# A nanobody against a helical face of a PucR family regulator

The site posed a problem of mixed chemistry: a patch of aromatic and aliphatic side chains, carried mostly on helices, was bordered by aspartates and glutamates. A binder had to cover the oily surface while leaving those carboxylates either water or a polar partner. The target was a PucR family transcriptional regulator from an unclassified Streptomyces, possibly a single domain of it, and the binder was a nanobody. All structures and binding outcomes described here were computed, and none came from an assay.

Target sequence: MPGITDEQAFKEAATRVVDLVFTDDDAYLDALPESVESAIATPLAEVYLALEEGRPLERLDRAVRLLVDVAGGVMSEMPPELADLLRELRFAGRGRT

Starting nanobody: EVQLVESGGGVVQPGGSLRLSCAASGFTSDFSWTYWYRQAAGIERELIATITTSGRTDYVDSVKGRFTISRDNSENTMYLQMNSLRAEDTGLYYCARVEKGPPKTMYWGQGTLVTVSS

Predicted complex (target, then binder):
């Protein structure tokens, strides 16, 4: 049987970013540089909501595109784990319209 | 127990103003991104304003220049000042906040109703 579909892989990559930032570690959001925080706070909330069951995939596509775009401007300031997950999410979203 | 309580909604005429409040309690940390959403009948909730831990604000185009999100650090309360209200601003207004501990989730208030009508 095939493994994860392209759509499912995309959703899982988005979920890993949301989970990392909203982790049980109380210090993670506090540790983000202000430039990173300012860039991602809005689009990440939209990714979180777009992952709710029953939402159109188009909403996730839009939210992720914005998130990856704004994150690209602050990638050098990103914590390494978040940067890695954002690169994976960008790749998983490649070619989507 | 974690709670968000909105208040300040009501009925106003077009061009009027309202100030909404979102009081937070039971959170284990003051650091979190906080949002205002609104929902008109038959439409999905719409994010309209964001304020970050550092105080940076962001707005959707339809409310820019009319709405201002702010917070009172001493009272763990967030506000939405709404000016130049229009009929299309009618809806249920929610504040939302991510709790960083278990469970990881976005917490919502009950909503406060804003009706803009002549």
């Amino acid at each position: 049987m095939p493994g994860i579909t392209d759509e499912q892989a995309f959703k899982e990559a988005a979920t890993r970013v949301v989970d990392l930032v909203f982790t049980d570690d109380d210090a993670y959001l506090d540790a983000l540089p202000e430039s990173v925080e300012s860039a991602i706070a809005t689009p990440l909330a939209e990714v979180y909501l777009a992952l709710e069951e029953g939402r159109p995939l188009e909403r996730l596509d839009r939210a992720v595109r914005l998130l990856v775009d704004v994150a690209g401007g602050v990638m050098s300031e990103m914590p390494p784990e978040l940067a890695d997950l954002l690169r994976e999410l960008r790749f998983a979203g490649r070619g989507r319209t | 127990e974690v709670q968000l309580v909105e208040s300040g909604g009501g009925v106003v005429q077009p061009g009027g103003s309202l100030r909404l409040s979102c009081a937070a309690s039971g959170f284990t940390s003051d650091f979190s991104w906080t949002y205002w959403y609104r929902q008109a009948a038959g439409i999905e909730r719409e994010l309209i304003a964001t304020i970050t831990t550092s105080g940076r604000t962001d707005y959707v185009d339809s409310v820019k220049g009319r709405f201002t999100i702010s917070r009172d650090n001493s009272e763990n309360t967030m506000y939405l000042q709404m000016n130049s209200l229009r009929a299309e601003d009618t809806g249920l207004y929610y504040c939302a906040r991510v709790e960083k501990g278990p469970p990881k989730t976005m917490y919502w208030g009950q909503g406060t109703l804003v009706t803009v009508s002549s």

Residues were numbered sequentially along each chain, without an antibody scheme. Each mutant was made from, and compared with, the incumbent, meaning the best design up to that point.

In the starting model, Trp33 of the nanobody's CDR1 loop lay in the nonpolar patch. CDR2 formed hydrogen bonds with target Glu37 and Thr42, CDR3 ran past target Phe22 and an acidic loop, and framework Glu44 paired with target Arg55 and Arg59.

## CDR3 and CDR2 on the flanks of the patch

Val98 to Asp, in CDR3, was predicted to be very harmful. The valine had rested against target Phe22, whereas the mutant could not be placed reliably on the target. A likely reason was the cost of stripping water from a carboxylate next to a nonpolar ring.

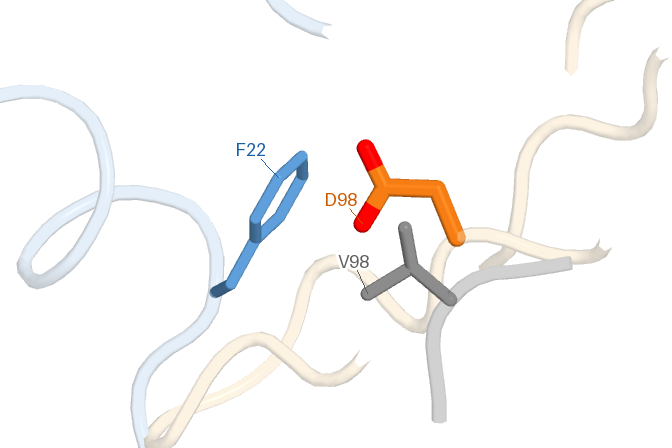
Val98 to Asp is laid onto the earlier pose, with the old side chain in gray, the new one in orange and target Phe22 in blue. Each close-up shows one of several predicted models, with close polar atoms joined by dashes; a bond that most other predictions lack is treated as absent in the text.

Thr53 to Asn with Ser54 to Thr, both in CDR2, was predicted to be harmless but no improvement, so the incumbent stayed. Both original residues had bonded to target Glu37 through backbone and side chain. Asn53 kept only the backbone bond and Thr54 only the side-chain bond, while contacts with target Glu34 and Ser38 lapsed. The remaining donors apparently sufficed for the carboxylate.

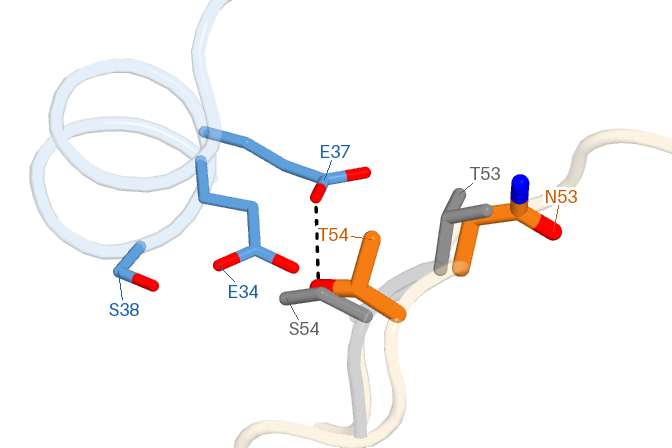
Thr53 to Asn and Ser54 to Thr are shown with target Glu34, Glu37 and Ser38.

For Val98 to Thr with Lys100 to Phe, in CDR3, the predicted effect was negative. The old residues had touched target Phe22 and Asp26 respectively, and the mutant gave no dependable model of the complex. Either a hydroxyl beside the ring or a phenyl group beside the acid could have been the mismatch.

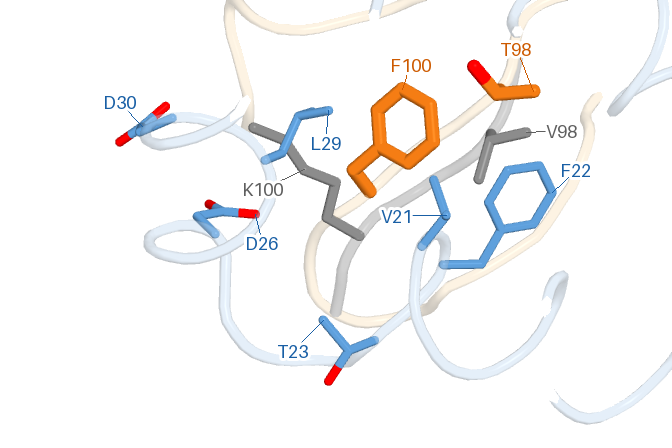
Val98 to Thr and Lys100 to Phe appear near target Phe22, Asp26 and Leu29.

Ser54 to Thr combined with Asp58 to Asn, in CDR2, was expected to reduce affinity. Thr54 again held only a side-chain bond to target Glu37, and Asn58 merely grazed target Ser38 and Thr42, where the aspartate had bonded to the latter. Binder Arg56 also shifted from target Ser38 to Glu34. The earlier tolerance of Thr54 cast suspicion on Asn58, although that mutation was not tested alone.

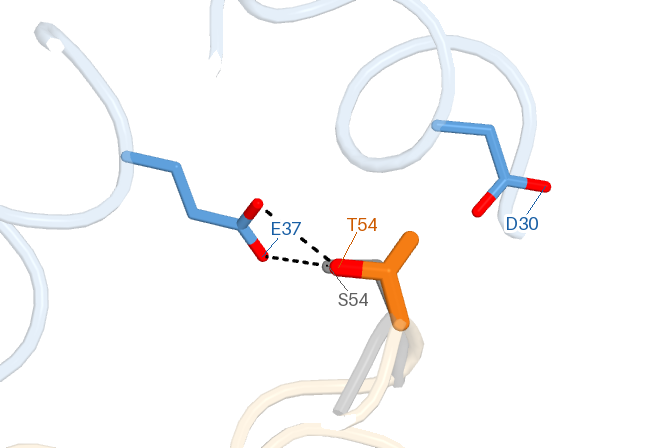
Ser54 to Thr is shown near target Asp30 and Glu37, with the old binder laid onto the new pose.

Thr52 to Lys in CDR2, together with Lys100 to Met in CDR3, had a strongly negative predicted effect. Thr52 had sat against target Glu37 and Lys100 against target Asp26, but no credible arrangement emerged for the mutant. Despite its complementary charge, a lysine may have been too long for position 52; the methionine's share remained unknown.

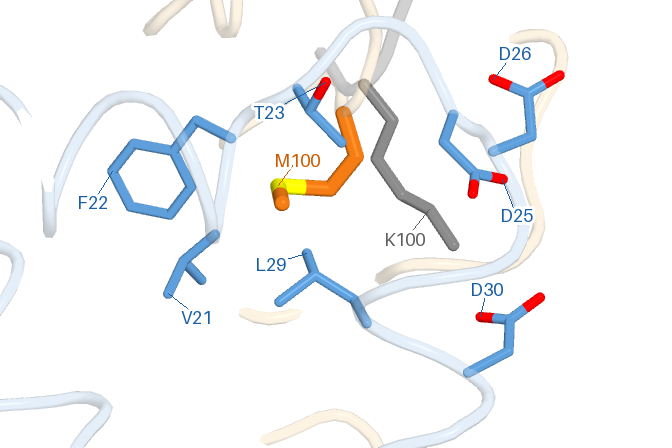
Lys100 to Met is superposed on the earlier pose beside target Phe22, Asp25 and Asp26.

The CDR3 pair Val98 to Arg and Lys100 to Leu was predicted to be severely harmful. No trustworthy contacts replaced those with target Phe22 and Asp26. The pair put a charge by the aromatic ring and a hydrocarbon by the acid, plausibly a poor match despite the unchanged net charge.

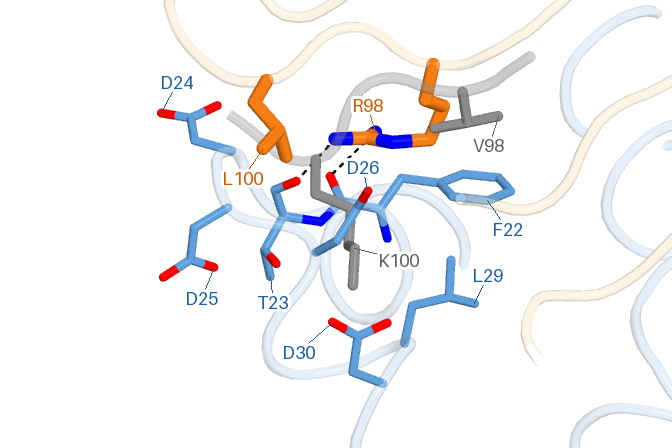
Val98 to Arg and Lys100 to Leu are drawn with target Phe22, Asp24, Asp25 and Asp26.

Thr34 to Met in CDR1 with Val98 to Trp in CDR3 was expected to enhance affinity, and this mutant became the incumbent. Where valine had reached only target Phe22, the indole also lay against target Val18 and Tyr48. Binder residue 34 made no lasting contact in either form. Wider nonpolar coverage was the natural explanation, though an indirect contribution from Met34 could not be excluded.

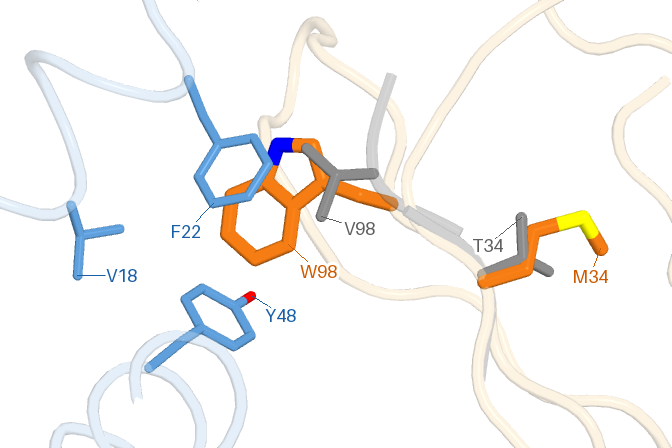
Val98 to Trp and Thr34 to Met are shown with target Val18, Phe22 and Tyr48.

## CDR2 along the helix bearing target Glu37 and Thr42

Thr52 to His was expected to reduce affinity sharply. The threonine had fitted against target Glu37, and with histidine the binding geometry became uncertain. This single mutation suggested that there was little room at position 52, where a ring could disturb the hydrogen bonds of the neighbouring CDR2 residues.

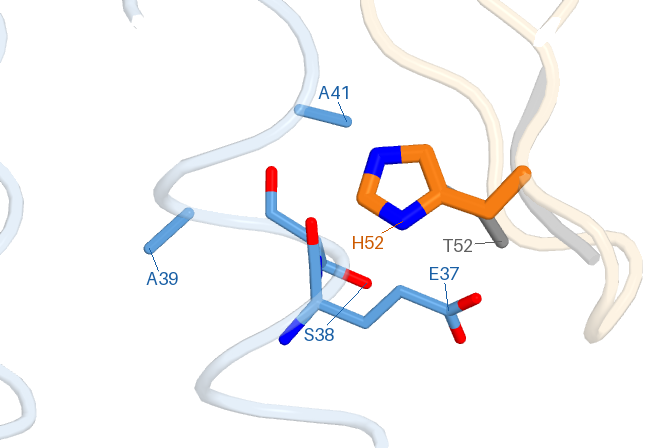
Thr52 to His is laid onto the earlier pose beside target Glu37, Ser38 and Ala41.

The predicted effect of Asp58 to Tyr was strongly negative. Aspartate had accepted a hydrogen bond from target Thr42, while the tyrosine mutant found no convincing placement. Added bulk, loss of the carboxylate or both may have been responsible.

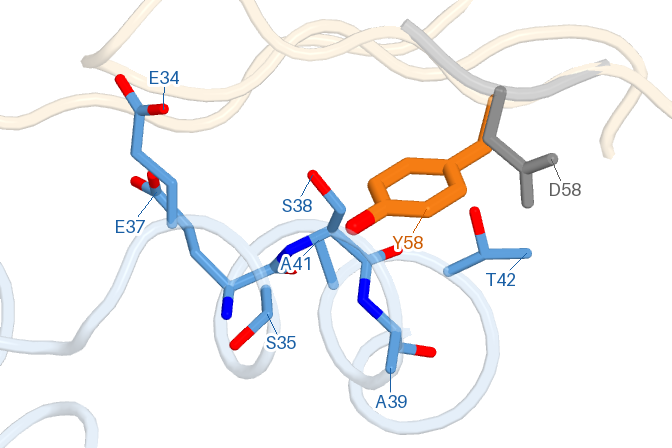
Asp58 to Tyr is superposed on the earlier pose near target Ser38, Ala41 and Thr42.

Arg56 to Gly was predicted to be helpful and was carried forward. In the incumbent, the arginine had formed a hydrogen bond with target Ser38, which glycine hardly reached. New contacts appeared farther away: binder Ser29 bonded to target Asp26, binder Trp98 met target Ala45, and binder Lys100 met target Asp25. The local contacts did not explain the gain, but a smaller, more flexible residue may have let the nanobody settle differently.

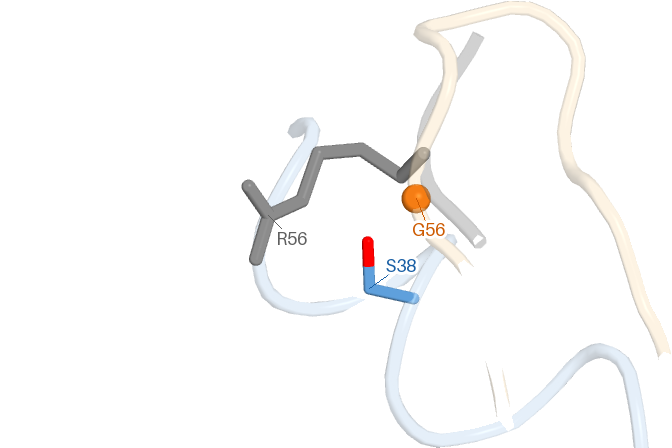
Arg56 to Gly is shown beside target Ser38.

## The target's acidic loop

Asp58 to Glu in CDR2 with Lys100 to Arg in CDR3 had a neutral predicted effect and was not kept. Glu58 lost the bond to target Thr42, and Arg100 lay against target Asp26 instead of Asp24 and Asp25. The recently gained contacts of binder Ser29 and Trp98 disappeared, while binder Glu44 gained a salt bridge to target Arg55. The bond from position 58 therefore seemed dispensable, at least in a mutant that preserved both charges.

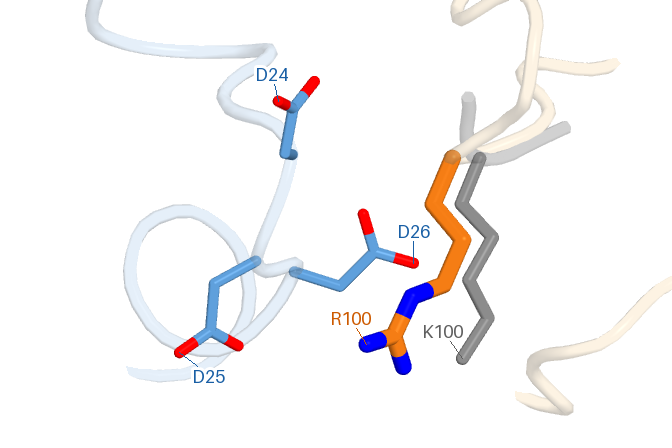
Lys100 to Arg is drawn with target Asp24, Asp25 and Asp26.

Ser29 to Arg in CDR1 with Lys100 to Ser in CDR3 was predicted to be harmless, without displacing the incumbent. Arg29 replaced a hydrogen bond to target Asp26 with salt bridges to Asp26 and Asp30. Ser100 bonded to target Asp26 and gave up Asp24 and Asp25, while binder Lys104 switched its salt bridge from target Asp26 to Asp19. The added ion pairs brought no net benefit, perhaps because water competes well for exposed charges.

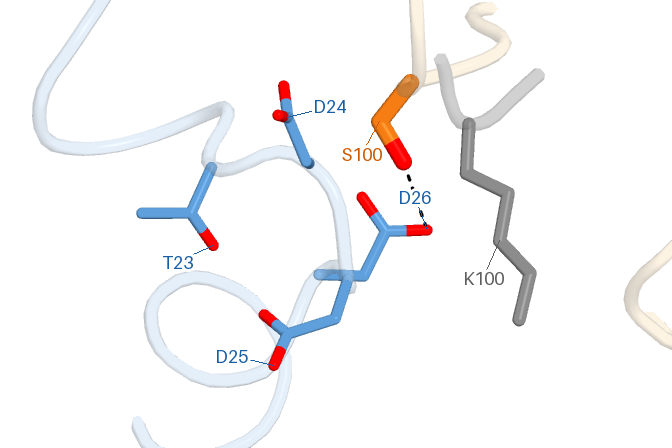
Lys100 to Ser appears beside target Thr23, Asp24, Asp25 and Asp26.

## CDR1 and CDR3 over the nonpolar patch

Trp33 to Leu, in CDR1, was predicted to be highly harmful. The indole had nestled among target Val21, Phe22, Leu29, Leu32, Ile40, Ala41 and Leu44, and had both touched and hydrogen-bonded to target Glu37. With leucine, the complex could not be modelled with confidence. Hydrophobicity alone was apparently insufficient without the ring's size or its NH donor.

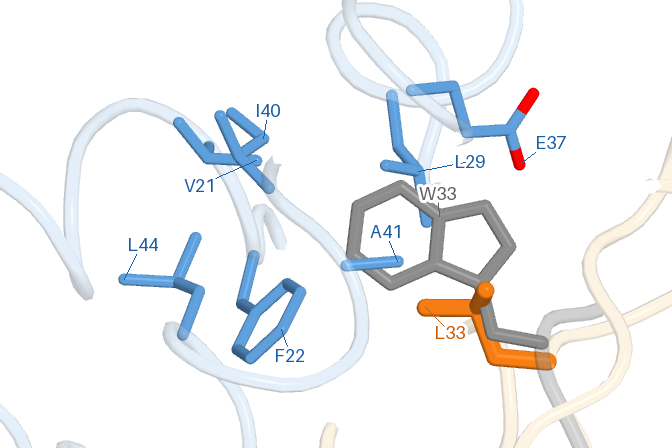
Trp33 to Leu is shown among target Val21, Phe22, Leu29, Glu37 and Leu44.

For Trp33 to His, the predicted effect was strongly negative. The indole's seat in the patch gave way to an undefined binding mode. Histidine could in principle donate a hydrogen bond to target Glu37, but its small polar ring probably covered too little of the surrounding hydrocarbon.

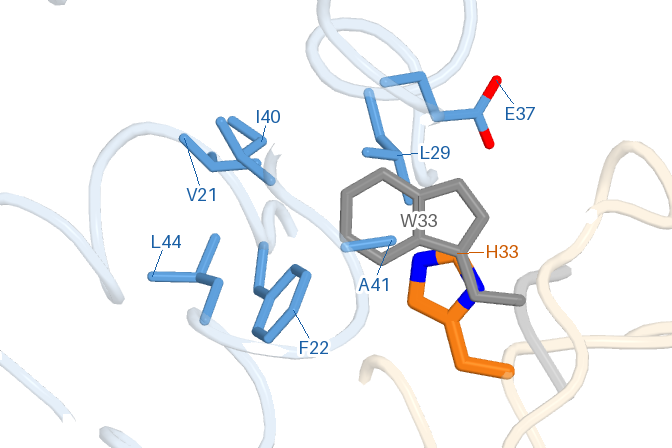
Trp33 to His is drawn with target Phe22, Glu37, Ile40 and Ala41.

Gly101 to Asn with Met106 to Trp, in CDR3, was expected to reduce affinity. Residue 101 lost its faint contact with target Asp24. Met106 had lain on target Ala45 and Leu49, whereas Trp106 covered target Phe22, Ala45 and Tyr48. Binder Trp98 left target Ala45 and Tyr48 and met Leu29, suggesting that the two indoles competed for one surface. Losing the flexible glycine might also have mattered.

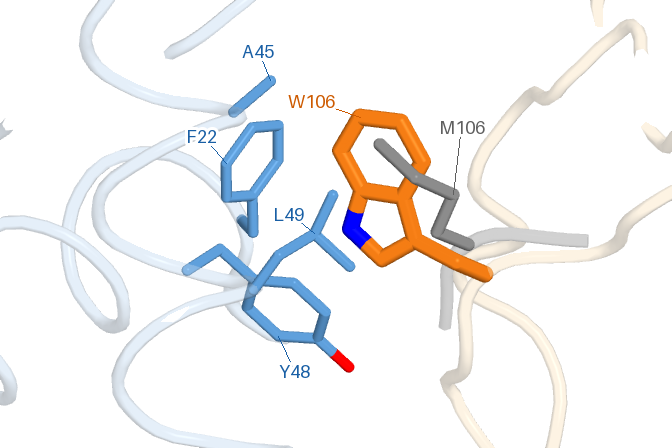
Met106 to Trp is shown with target Phe22, Ala45, Tyr48 and Leu49.

Trp33 to Phe was expected to reduce affinity greatly. No reliable interface took the place of the tryptophan's contacts. Phenylalanine preserved aromatic character, but it was smaller and had no donor for target Glu37, and either shortfall could have counted.

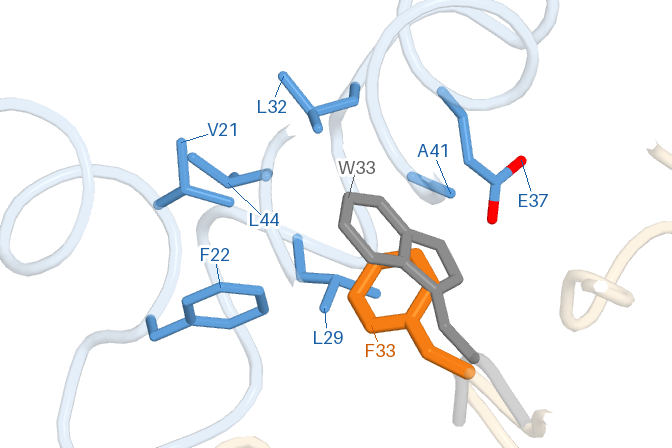
Trp33 to Phe is laid onto the earlier pose among target Phe22, Leu29, Leu32 and Glu37.

Trp33 to Met was predicted to be very harmful, and it left the nanobody's position on the target unresolved. A flexible thioether chain apparently could not stand in for the flat indole. Taken together, the replacements suggested that this site favored a broad, rigid ring that also carried a donor.

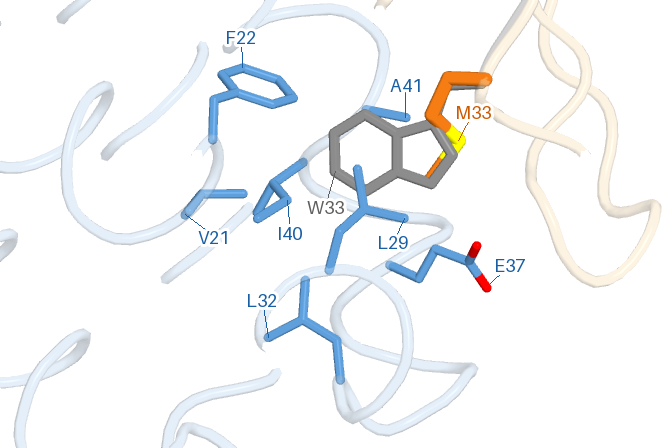
Trp33 to Met is superposed on the earlier pose near target Val21, Phe22, Glu37 and Ile40.

Tyr35 to Ile, in CDR1, had a large negative predicted effect. Tyrosine had bonded to the backbone of target Ala41 and leaned on Ala45, while isoleucine only brushed Ala45. Binder Trp33 also lost target Leu32, binder Thr50 lost target Ala41, and binder Ser29 lost target Asp26. The short, branched side chain probably could not span the gap to the helix, loosening the interface around it.

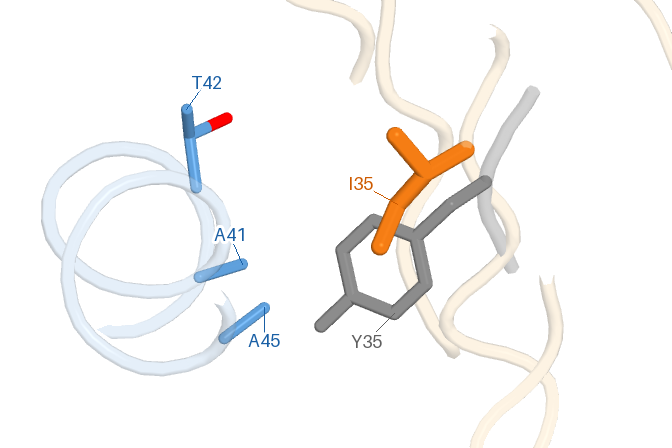
Tyr35 to Ile is shown with target Ala41, Thr42 and Ala45.

Lys104 to Thr, in CDR3, was predicted to be helpful, and the mutant became the incumbent. Lysine had touched target Phe22 and Thr23 and formed a salt bridge with Asp26. Threonine instead rested on target Val18 and Phe22 and hydrogen-bonded to Asp19. Binder Tyr35, Glu44 and Thr53 gained contacts with target Ala41, Arg55 and Leu29 respectively, while binder Lys100 lost target Asp25. A compact residue with both a methyl and a hydroxyl seemed well suited to the border between nonpolar and acidic surface.

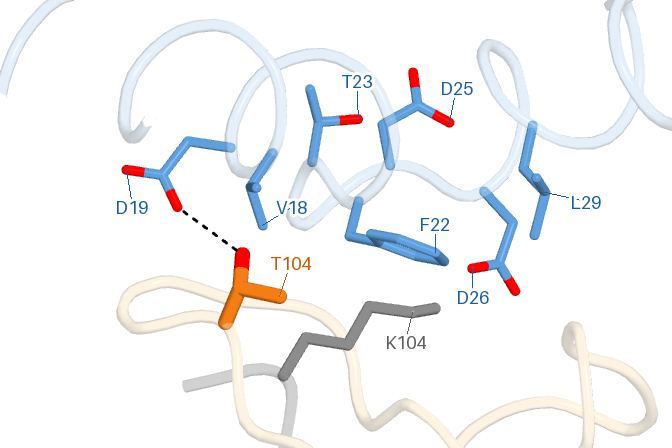
Lys104 to Thr is drawn with target Val18, Asp19, Phe22, Thr23 and Asp26.

## The whole interface

The best design overall carried Thr34 to Met, Arg56 to Gly, Val98 to Trp and Lys104 to Thr. Together these mutations were expected to enhance affinity greatly over the start, and the interface was modelled with confidence.

Final nanobody: EVQLVESGGGVVQPGGSLRLSCAASGFTSDFSWMYWYRQAAGIERELIATITTSGGTDYVDSVKGRFTISRDNSENTMYLQMNSLRAEDTGLYYCARWEKGPPTTMYWGQGTLVTVSS

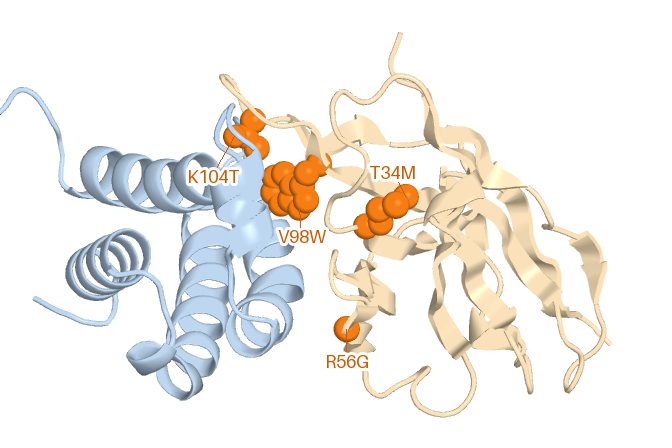
The final complex is shown with the target in pale blue, the nanobody in pale orange and the side chains that differ from the start as orange spheres.

The predictions favored an aromatic core on the binder. Trp33 filled the nonpolar patch while bonding to target Glu37, and Tyr35 reached the backbone of target Ala41. Trp98, introduced alongside Met34, covered target Val18, Phe22, Ala45 and Tyr48.

Around that core, the models preferred small residues: Thr52, hydrogen-bond donors at positions 53 and 54 for target Glu37, glycine at 56 and threonine at 104. Designs with an acidic residue at 58 fared best, and position 100 tolerated polar alternatives in paired mutations.

The predictions argued against shrinking binder residues 33 or 35, adding bulk at 52, placing a ring at 58 or putting a charge at 98. Less certainly, they disfavored a second tryptophan at 106 and nonpolar residues at 100, which were tried only in pairs. Extra salt bridges to the acidic rim brought no clear predicted gain, so a close fit appeared to matter more to this target than added positive charge.